# Shaping a nanobody to fit a RelE/StbE family toxin

How does a binder grip a surface that is part grease and part polar loop? This site, on a RelE/StbE family addiction module toxin from Methanomicrobiales, sets leucines and aromatic rings beside charged side chains and exposed backbone. A binder must cover the former without stranding the latter away from water.

Target sequence: MTEYEMSEKAEKYLAKNRSIKELILKKLKYCLEEHLFDVLGECDKHELKGNLNGLWRLKVPHKRVVVYEPVGVRPYRHAKIYFIKSEEDYHNWLNSA

Starting nanobody: QVQLVESGGGLVQAGGSLRLACIASGRTSSLITVAWFRQAPGKEREFVAAINFAIDVNYYGESVKGRFTISRDNAKNTVYLQMNRLKPEDTAVYFCAAGTEFNSNVESPNTYDFWGQGTQVTVSS

In silico complex, binder last:
């Protein structure tokens, strides 16, 4: 499986939130690297609507949301992670977008 | 319905700086990506820089990376291109472009729905 890539913003977010980082990284590896294309109940992800179509969100531990884009061409498509936010900040972002 | 107007172009000596502005009017709340392209006589249009408001990411063409900075002033619906350490090779007409749908292929002109008329930048040696 192709490894995900993480934006500098997402890396900085995890660096600032070290106590939750390990569990979030485990979820990212499982849902976005090992099972990017699988429909698994443990991976609460869906594509965003409207003018944000093409972006996806994945719910991760500690009530955080990861926004990512599947990029690349077959068979090497992978997730490009743009940012990580709290559920509240994610919904504020979604409503402002 | 978005109109884009570029400003800040002109003549500058090599090593100098200019700041271009792209001023958007109309239904500007629908904009997701704003980019700068440039075109020199006899050459194909070249991607310079882009900013994506939805994911807060800035993009730069390889030839300008480290010298140019793109930014936005939310209060004024204005996107700036700060151009430092200008070279004669930067001489071109600079165009502002904007798109309303998410598309990470920012270097393609087809990503953009609206275009300004361009502003001339001339860098003398």
């Amino acid at each position: 499986m192709t490894e995900y890539e993480m934006s500098e913003k997402a890396e900085k977010y995890l660096a600032k939130n070290r106590s939750i980082k390990e569990l979030i990284l485990k979820k990212l590896k499982y849902c976005l690297e090992e099972h990017l294309f699988d429909v698994l109940g443990e991976c609460d992800k869906h594509e965003l609507k409207g003018n944000l179509n093409g972006l996806w969100r994945l719910k991760v531990p500690h009530k955080r949301v990861v926004v990512y884009e599947p990029v690349g061409v077959r068979p090497y498509r992978h997730a490009k992670i743009y940012f990580i936010k709290s559920e509240e900040d994610y919904h504020n972002w979604l409503n402002s977008a | 319905q978005v109109q884009l107007v570029e400003s800040g172009g002109g003549l500058v000596q090599a090593g100098g700086s200019l700041r271009l502005a792209c001023i958007a009017s109309g239904r500007t709340s629908s904009l997701i990506t704003v980019a700068w392209f440039r075109q020199a006589p006899g050459k194909e249009r070249e991607f310079v820089a882009a900013i994506n408001f939805a994911i807060d990411v800035n993009y730069y063409g390889e030839s300008v990376k480290g010298r140019f900075t793109i930014s936005r002033d939310n209060a004024k619906n204005t996107v700036y291109l700060q151009m430092n350490r200008l070279k004669p090779e930067d001489t071109a007409v600079y165009f502002c472009a904007a798109g309303t749908e998410f598309n990470s292929n920012v270097e393609s002109p087809n990503t953009y729905d609206f275009w300004g008329q361009g502003t001339q930048v001339t860098v003398s040696s």

All structures and binding outcomes here are computed, not measured. Residues are numbered sequentially along each chain, without an antibody numbering scheme. Each mutant is made from and compared with the best design so far, called the reference.

## V57T

Binder Val57, in CDR2, packs against target Tyr82. Is the mutant predicted to hold the target any differently?

Result: Yes, it loses hold, and the reference stays. No reliable binding pose emerges. Threonine trades a methyl for a hydroxyl, which probably suits the aromatic ring less well.

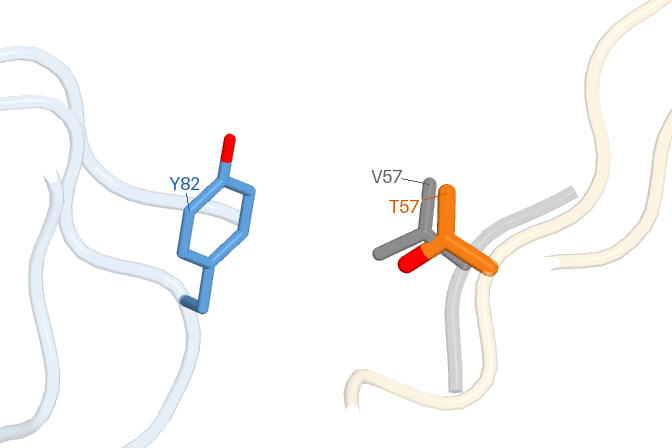
V57T beside target Tyr82, with the old side chain gray, the new one orange and the target blue. In every panel, a dashed line is a polar contact in that particular model; some don't hold up in repeat predictions, and the text doesn't count them.

## E101R

Binder Glu101, in CDR3, only grazes target Asn51. Should we expect weaker or stronger binding?

Result: Stronger, most likely, and this becomes the reference. Arg101 also just brushes Asn51, so contacts do not explain the gain, though the charge reversal may matter.

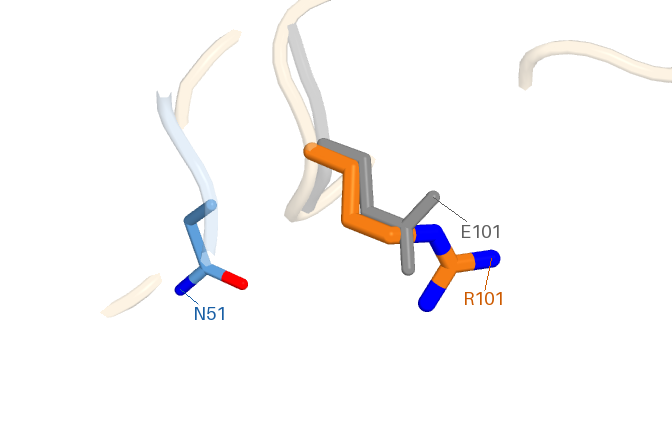
E101R beside target Asn51.

## A54V + I55S + T100N + F102Y

In CDR2, Ala54 forms a backbone hydrogen bond to target Trp93, while Ile55 forms one to target Lys9 and packs against target Leu55 and Tyr82. In CDR3, Thr100 and Phe102 hydrogen-bond through their backbones to target Asn51, and Phe102 rests on target Leu52, Gly54, Leu55 and Glu69. Is predicted binding increased, decreased or unchanged?

Result: Greatly decreased, and nothing is kept. The model finds no convincing pose. Making two hydrophobic contacts more polar is a plausible cause, but no single change can be blamed.

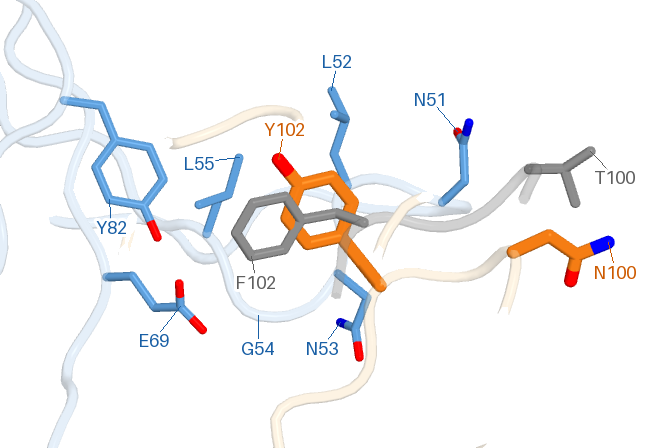
F102Y and T100N with target Asn51, Leu52, Gly54, Leu55 and Glu69.

## A54K

Binder Ala54 meets target Trp93 only through a backbone hydrogen bond. Does lysine bring stronger predicted binding?

Result: Yes, and this is the new reference. Lys54 keeps that bond, packs against target Leu52 and Trp93, and adds hydrogen bonds to the Trp93 backbone and to Ser96, both backbone and side chain. Its hydrocarbon stem probably covers the greasy residues while its charged tip suits the carbonyls at the end of the target's helix.

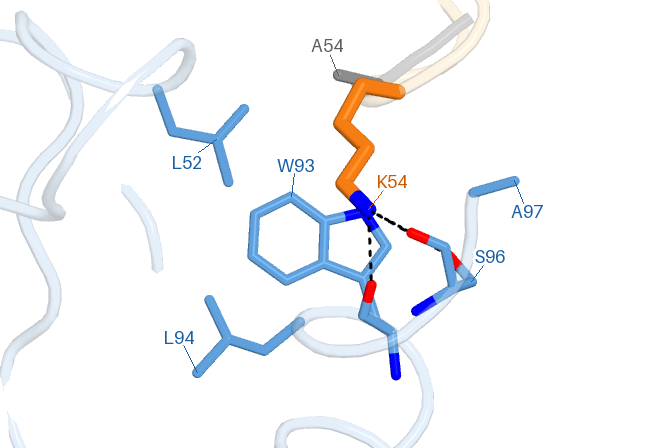
A54K with target Leu52, Trp93, Leu94, Ser96 and Ala97.

## S30G

Binder Ser30, in CDR1, has no lasting target contact. Does glycine alter the modelled grip?

Result: Not really, so the reference stands. Gly30 grazes target Asn51, apparently too lightly to matter.

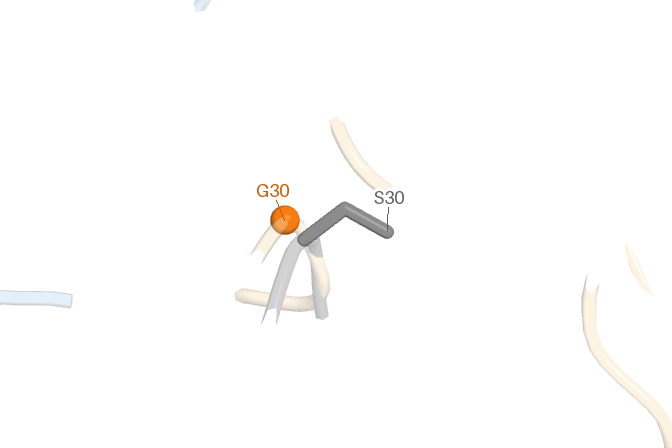
S30G, with no target residue near enough to draw.

## K54Q

Binder Lys54 lies on target Leu52 and Trp93 and hydrogen-bonds to Trp93 and Ser96. Would glutamine be expected to bind more weakly or more strongly?

Result: Far more weakly, so lysine stays. Gln54 packs against target Leu52 and Ala97 and keeps its backbone bond to Trp93, but loses the Trp93 packing and lysine's other hydrogen bonds. A shorter, neutral side chain seems a poor match for the helix end.

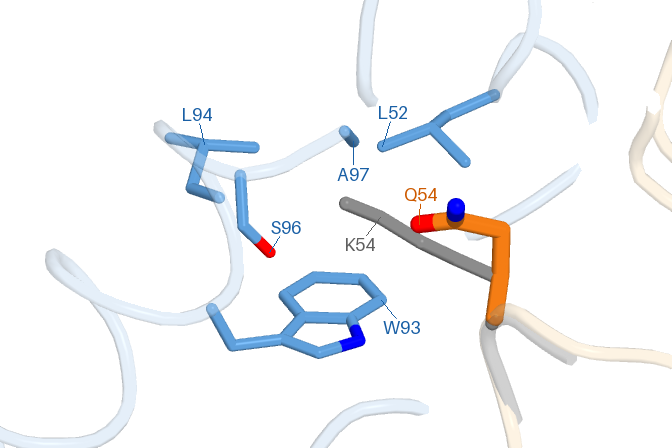
K54Q with target Leu52, Trp93, Ser96 and Ala97.

## N105D

Binder Asn105, in CDR3, makes no steady contact with the target. Does predicted binding rise, fall or stay level?

Result: It stays about level, and the change is dropped. Asp105 makes no steady contact either, so its charge probably has little to act on.

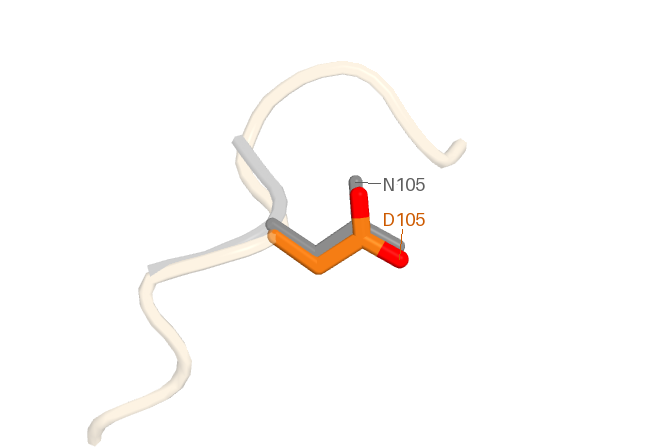
N105D, with no target residue close enough to show.

## S29A + I55L + R101I + F102M

Binder Ser29 grazes target Ala97, Ile55 contacts target Lys9, Leu55 and Tyr82, and Arg101 by now packs against target Asn51. Binder Phe102 spans the target's Asn51 loop and Glu69. Is stronger binding predicted?

Result: No, binding weakens, and the reference stays. Met102 loses target Gly54 and Glu69, Ile101 only brushes Asn51, and Ala29 loses its contact. Binder Leu55 keeps isoleucine's partners. Elsewhere, binder Lys54 gains a hydrogen bond to the target Leu94 backbone, while binder Asp56 loses its salt bridge to target Lys9. Thinner CDR3 packing may be responsible, though the changes cannot be separated.

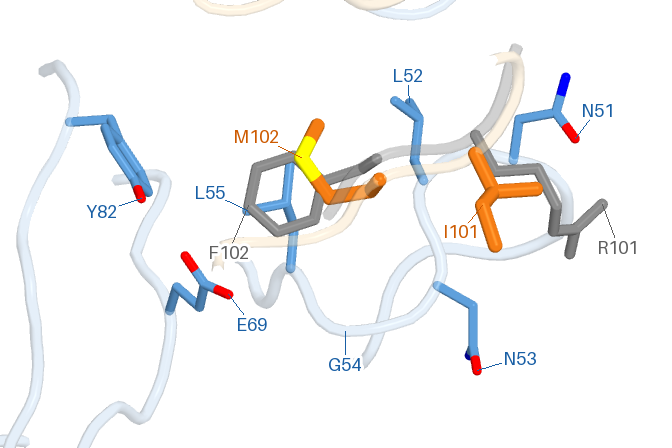
F102M and R101I with target Asn51, Leu52, Gly54, Leu55 and Glu69.

## K54L + Y59L + T100Y + F102N

Binder Lys54 holds the target's helix end and Phe102 its Asn51 loop, while binder Tyr59 and Thr100 only graze target Tyr82 and Asn51, respectively. Does the predicted hold differ?

Result: Yes, it is far weaker, and the mutant is discarded. No dependable pose is found. Losing both the charge at 54 and the ring at 102 could explain this, but neither is tested alone here.

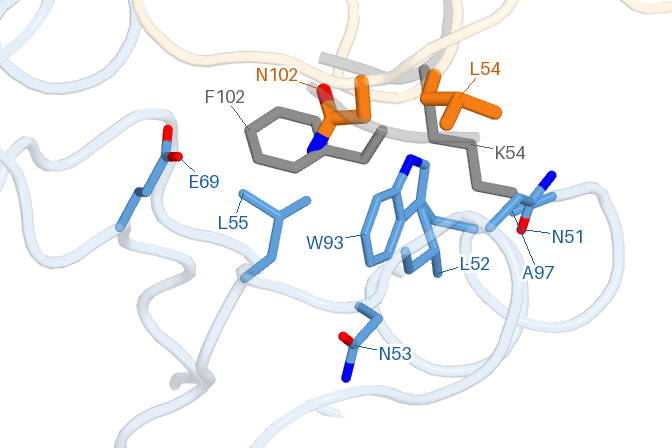
K54L and F102N with target Asn51, Leu52, Leu55, Glu69 and Trp93.

## K54R

Binder Lys54 contacts target Leu52, Trp93 and Ser96. Should arginine give weaker or stronger modelled binding?

Result: Probably neither, and lysine is retained. Arg54 preserves the Leu52 and Trp93 contacts but not the Ser96 bonds, and binder Ile55 loses its backbone bond to target Lys9. Set beside alanine and glutamine, this suggests that length and positive charge matter more than bonding to Ser96.

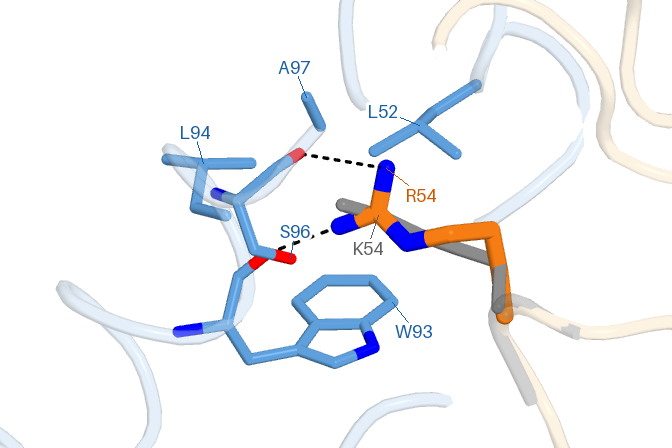
K54R with target Leu52, Trp93 and Ser96.

## L31I + I55L + T111I + D113N

Binder Ile55 packs against target Leu55 and Tyr82, with a backbone bond to target Lys9. Binder Leu31 in CDR1, and Thr111 and Asp113 in CDR3, have no steady target contacts. Is predicted binding increased, decreased or unchanged?

Result: Increased, and all four changes enter the reference. Binder Leu55 keeps the old contacts and also reaches target Phe83, although binder Asp56 loses its salt bridge to Lys9. The other three still make no steady contact. Fuller hydrophobic packing may help, but I55L also appeared in a weaker mutant and cannot take sole credit.

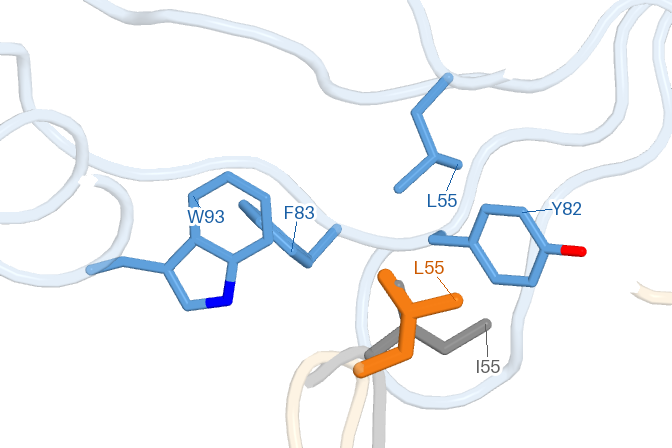
I55L with target Leu55, Tyr82, Phe83 and Trp93.

## N105D in the updated reference

Binder Asn105 still lacks a steady target contact. Does aspartate now strengthen predicted binding?

Result: No, it roughly matches the reference and is not kept. Asp105 again finds no partner on the target.

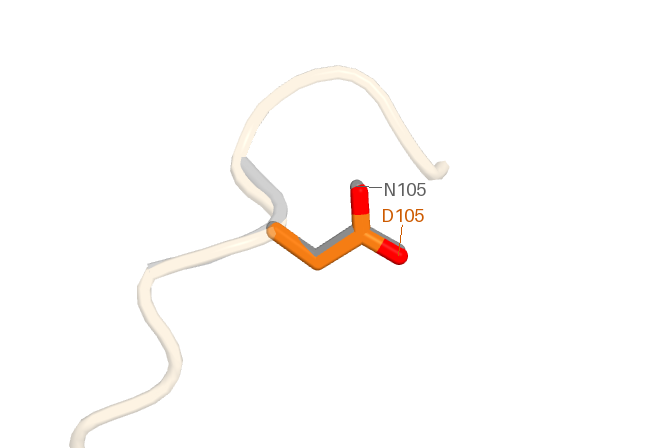
N105D, with no target residue within drawing range.

## K54R + L55V + T100V + N110G

Binder Lys54 contacts target Leu52, Trp93 and Ser96, and binder Leu55 contacts target Lys9, Leu55, Tyr82 and Phe83. Binder Thr100 grazes target Asn51, while Asn110 has no steady contact. Is the modelled grip any different?

Result: Not really, so the reference stands. Arg54 loses Ser96, the smaller Val55 loses Lys9 and Phe83, and binder Arg101 stops packing against Asn51. Val100 and Gly110 behave like their predecessors. However, binder Asp56 regains its Lys9 salt bridge and Phe102 reaches target Tyr82, so gains may offset losses.

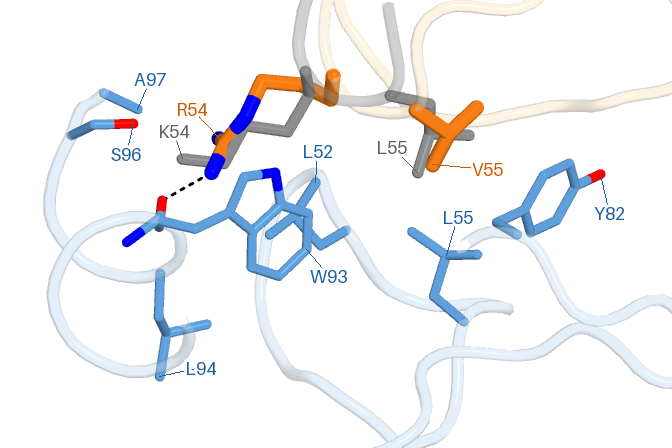
K54R and L55V with target Leu52, Leu55, Tyr82, Trp93 and Ser96.

## S30G in the updated reference

Binder Ser30 remains without a lasting target contact. Is glycine expected to weaken or strengthen binding?

Result: Probably neither, and serine stays. Gly30 again only brushes target Asn51.

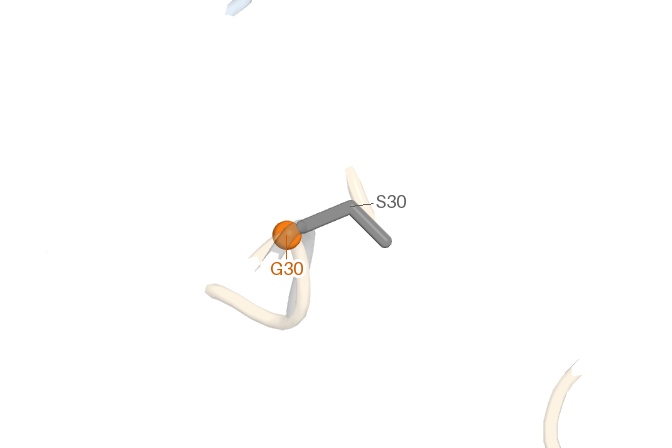
S30G, with no target residue near enough to appear.

## F102Y

Binder Phe102 pairs backbone to backbone with target Asn51 and packs against target Leu52, Gly54, Leu55 and Glu69. Does predicted binding rise, fall or stay level?

Result: It falls sharply, so phenylalanine stays. Tyr102 gains a hydrogen bond to Glu69 and loses the Gly54 packing, keeping the rest. The hydroxyl may shift the ring or cost too much to strip of water. An extra hydrogen bond is no guarantee of improvement.

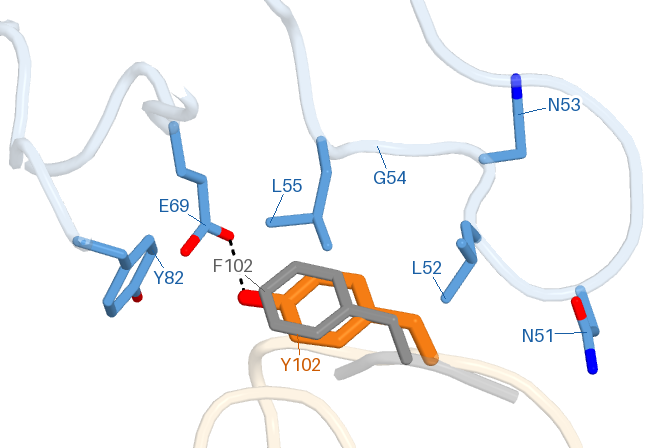
F102Y with target Asn51, Leu52, Gly54, Leu55 and Glu69.

## N110D

Binder Asn110, in CDR3, has no steady target contact. Does aspartate bring stronger predicted binding?

Result: No, it is about equal to the reference and is dropped. Asp110 likewise makes no steady contact, which probably explains the indifference.

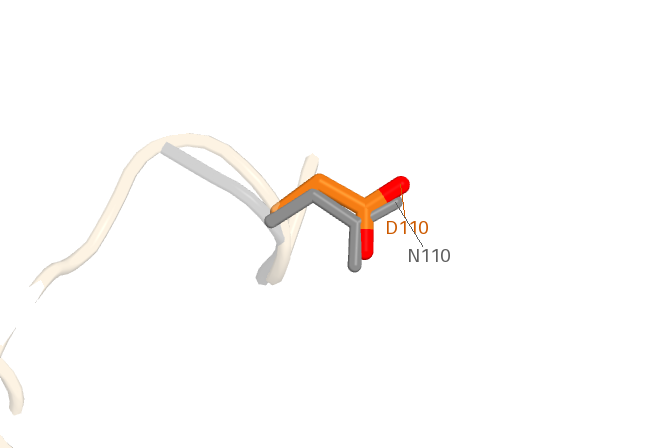
N110D, with no target residue close enough to draw.

## What this target wants

The best design carries L31I + A54K + I55L + E101R + T111I + D113N. It is predicted to bind far better than the start, with a confidently modelled interface.

Final sequence: QVQLVESGGGLVQAGGSLRLACIASGRTSSIITVAWFRQAPGKEREFVAAINFKLDVNYYGESVKGRFTISRDNAKNTVYLQMNRLKPEDTAVYFCAAGTRFNSNVESPNIYNFWGQGTQVTVSS

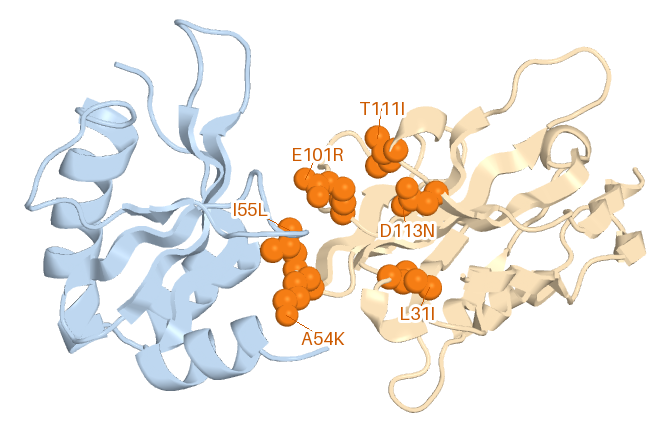
The final complex, with the target pale blue, the binder pale orange and side chains that differ from the start as orange spheres.

In CDR2, the predictions favor a long, positive side chain at binder position 54, lysine or arginine, lying across target Leu52 and Trp93. They favor an aliphatic residue at 55, where leucine meets target Leu55, Tyr82 and Phe83, and valine at 57 against Tyr82.

In CDR3, they favor phenylalanine at 102, on the target's Asn51 loop, and arginine over glutamate at 101. Binder Ile32 against target Asn51 and binder Ser104, hydrogen-bonded to target Glu69, complete the interface but were never varied.

The predictions argue against glutamine at binder position 54 and against a hydroxyl at 57 or 102. The changes tried at 30, 105 and 110 offer little, and the Asp56 salt bridge to target Lys9 appears dispensable.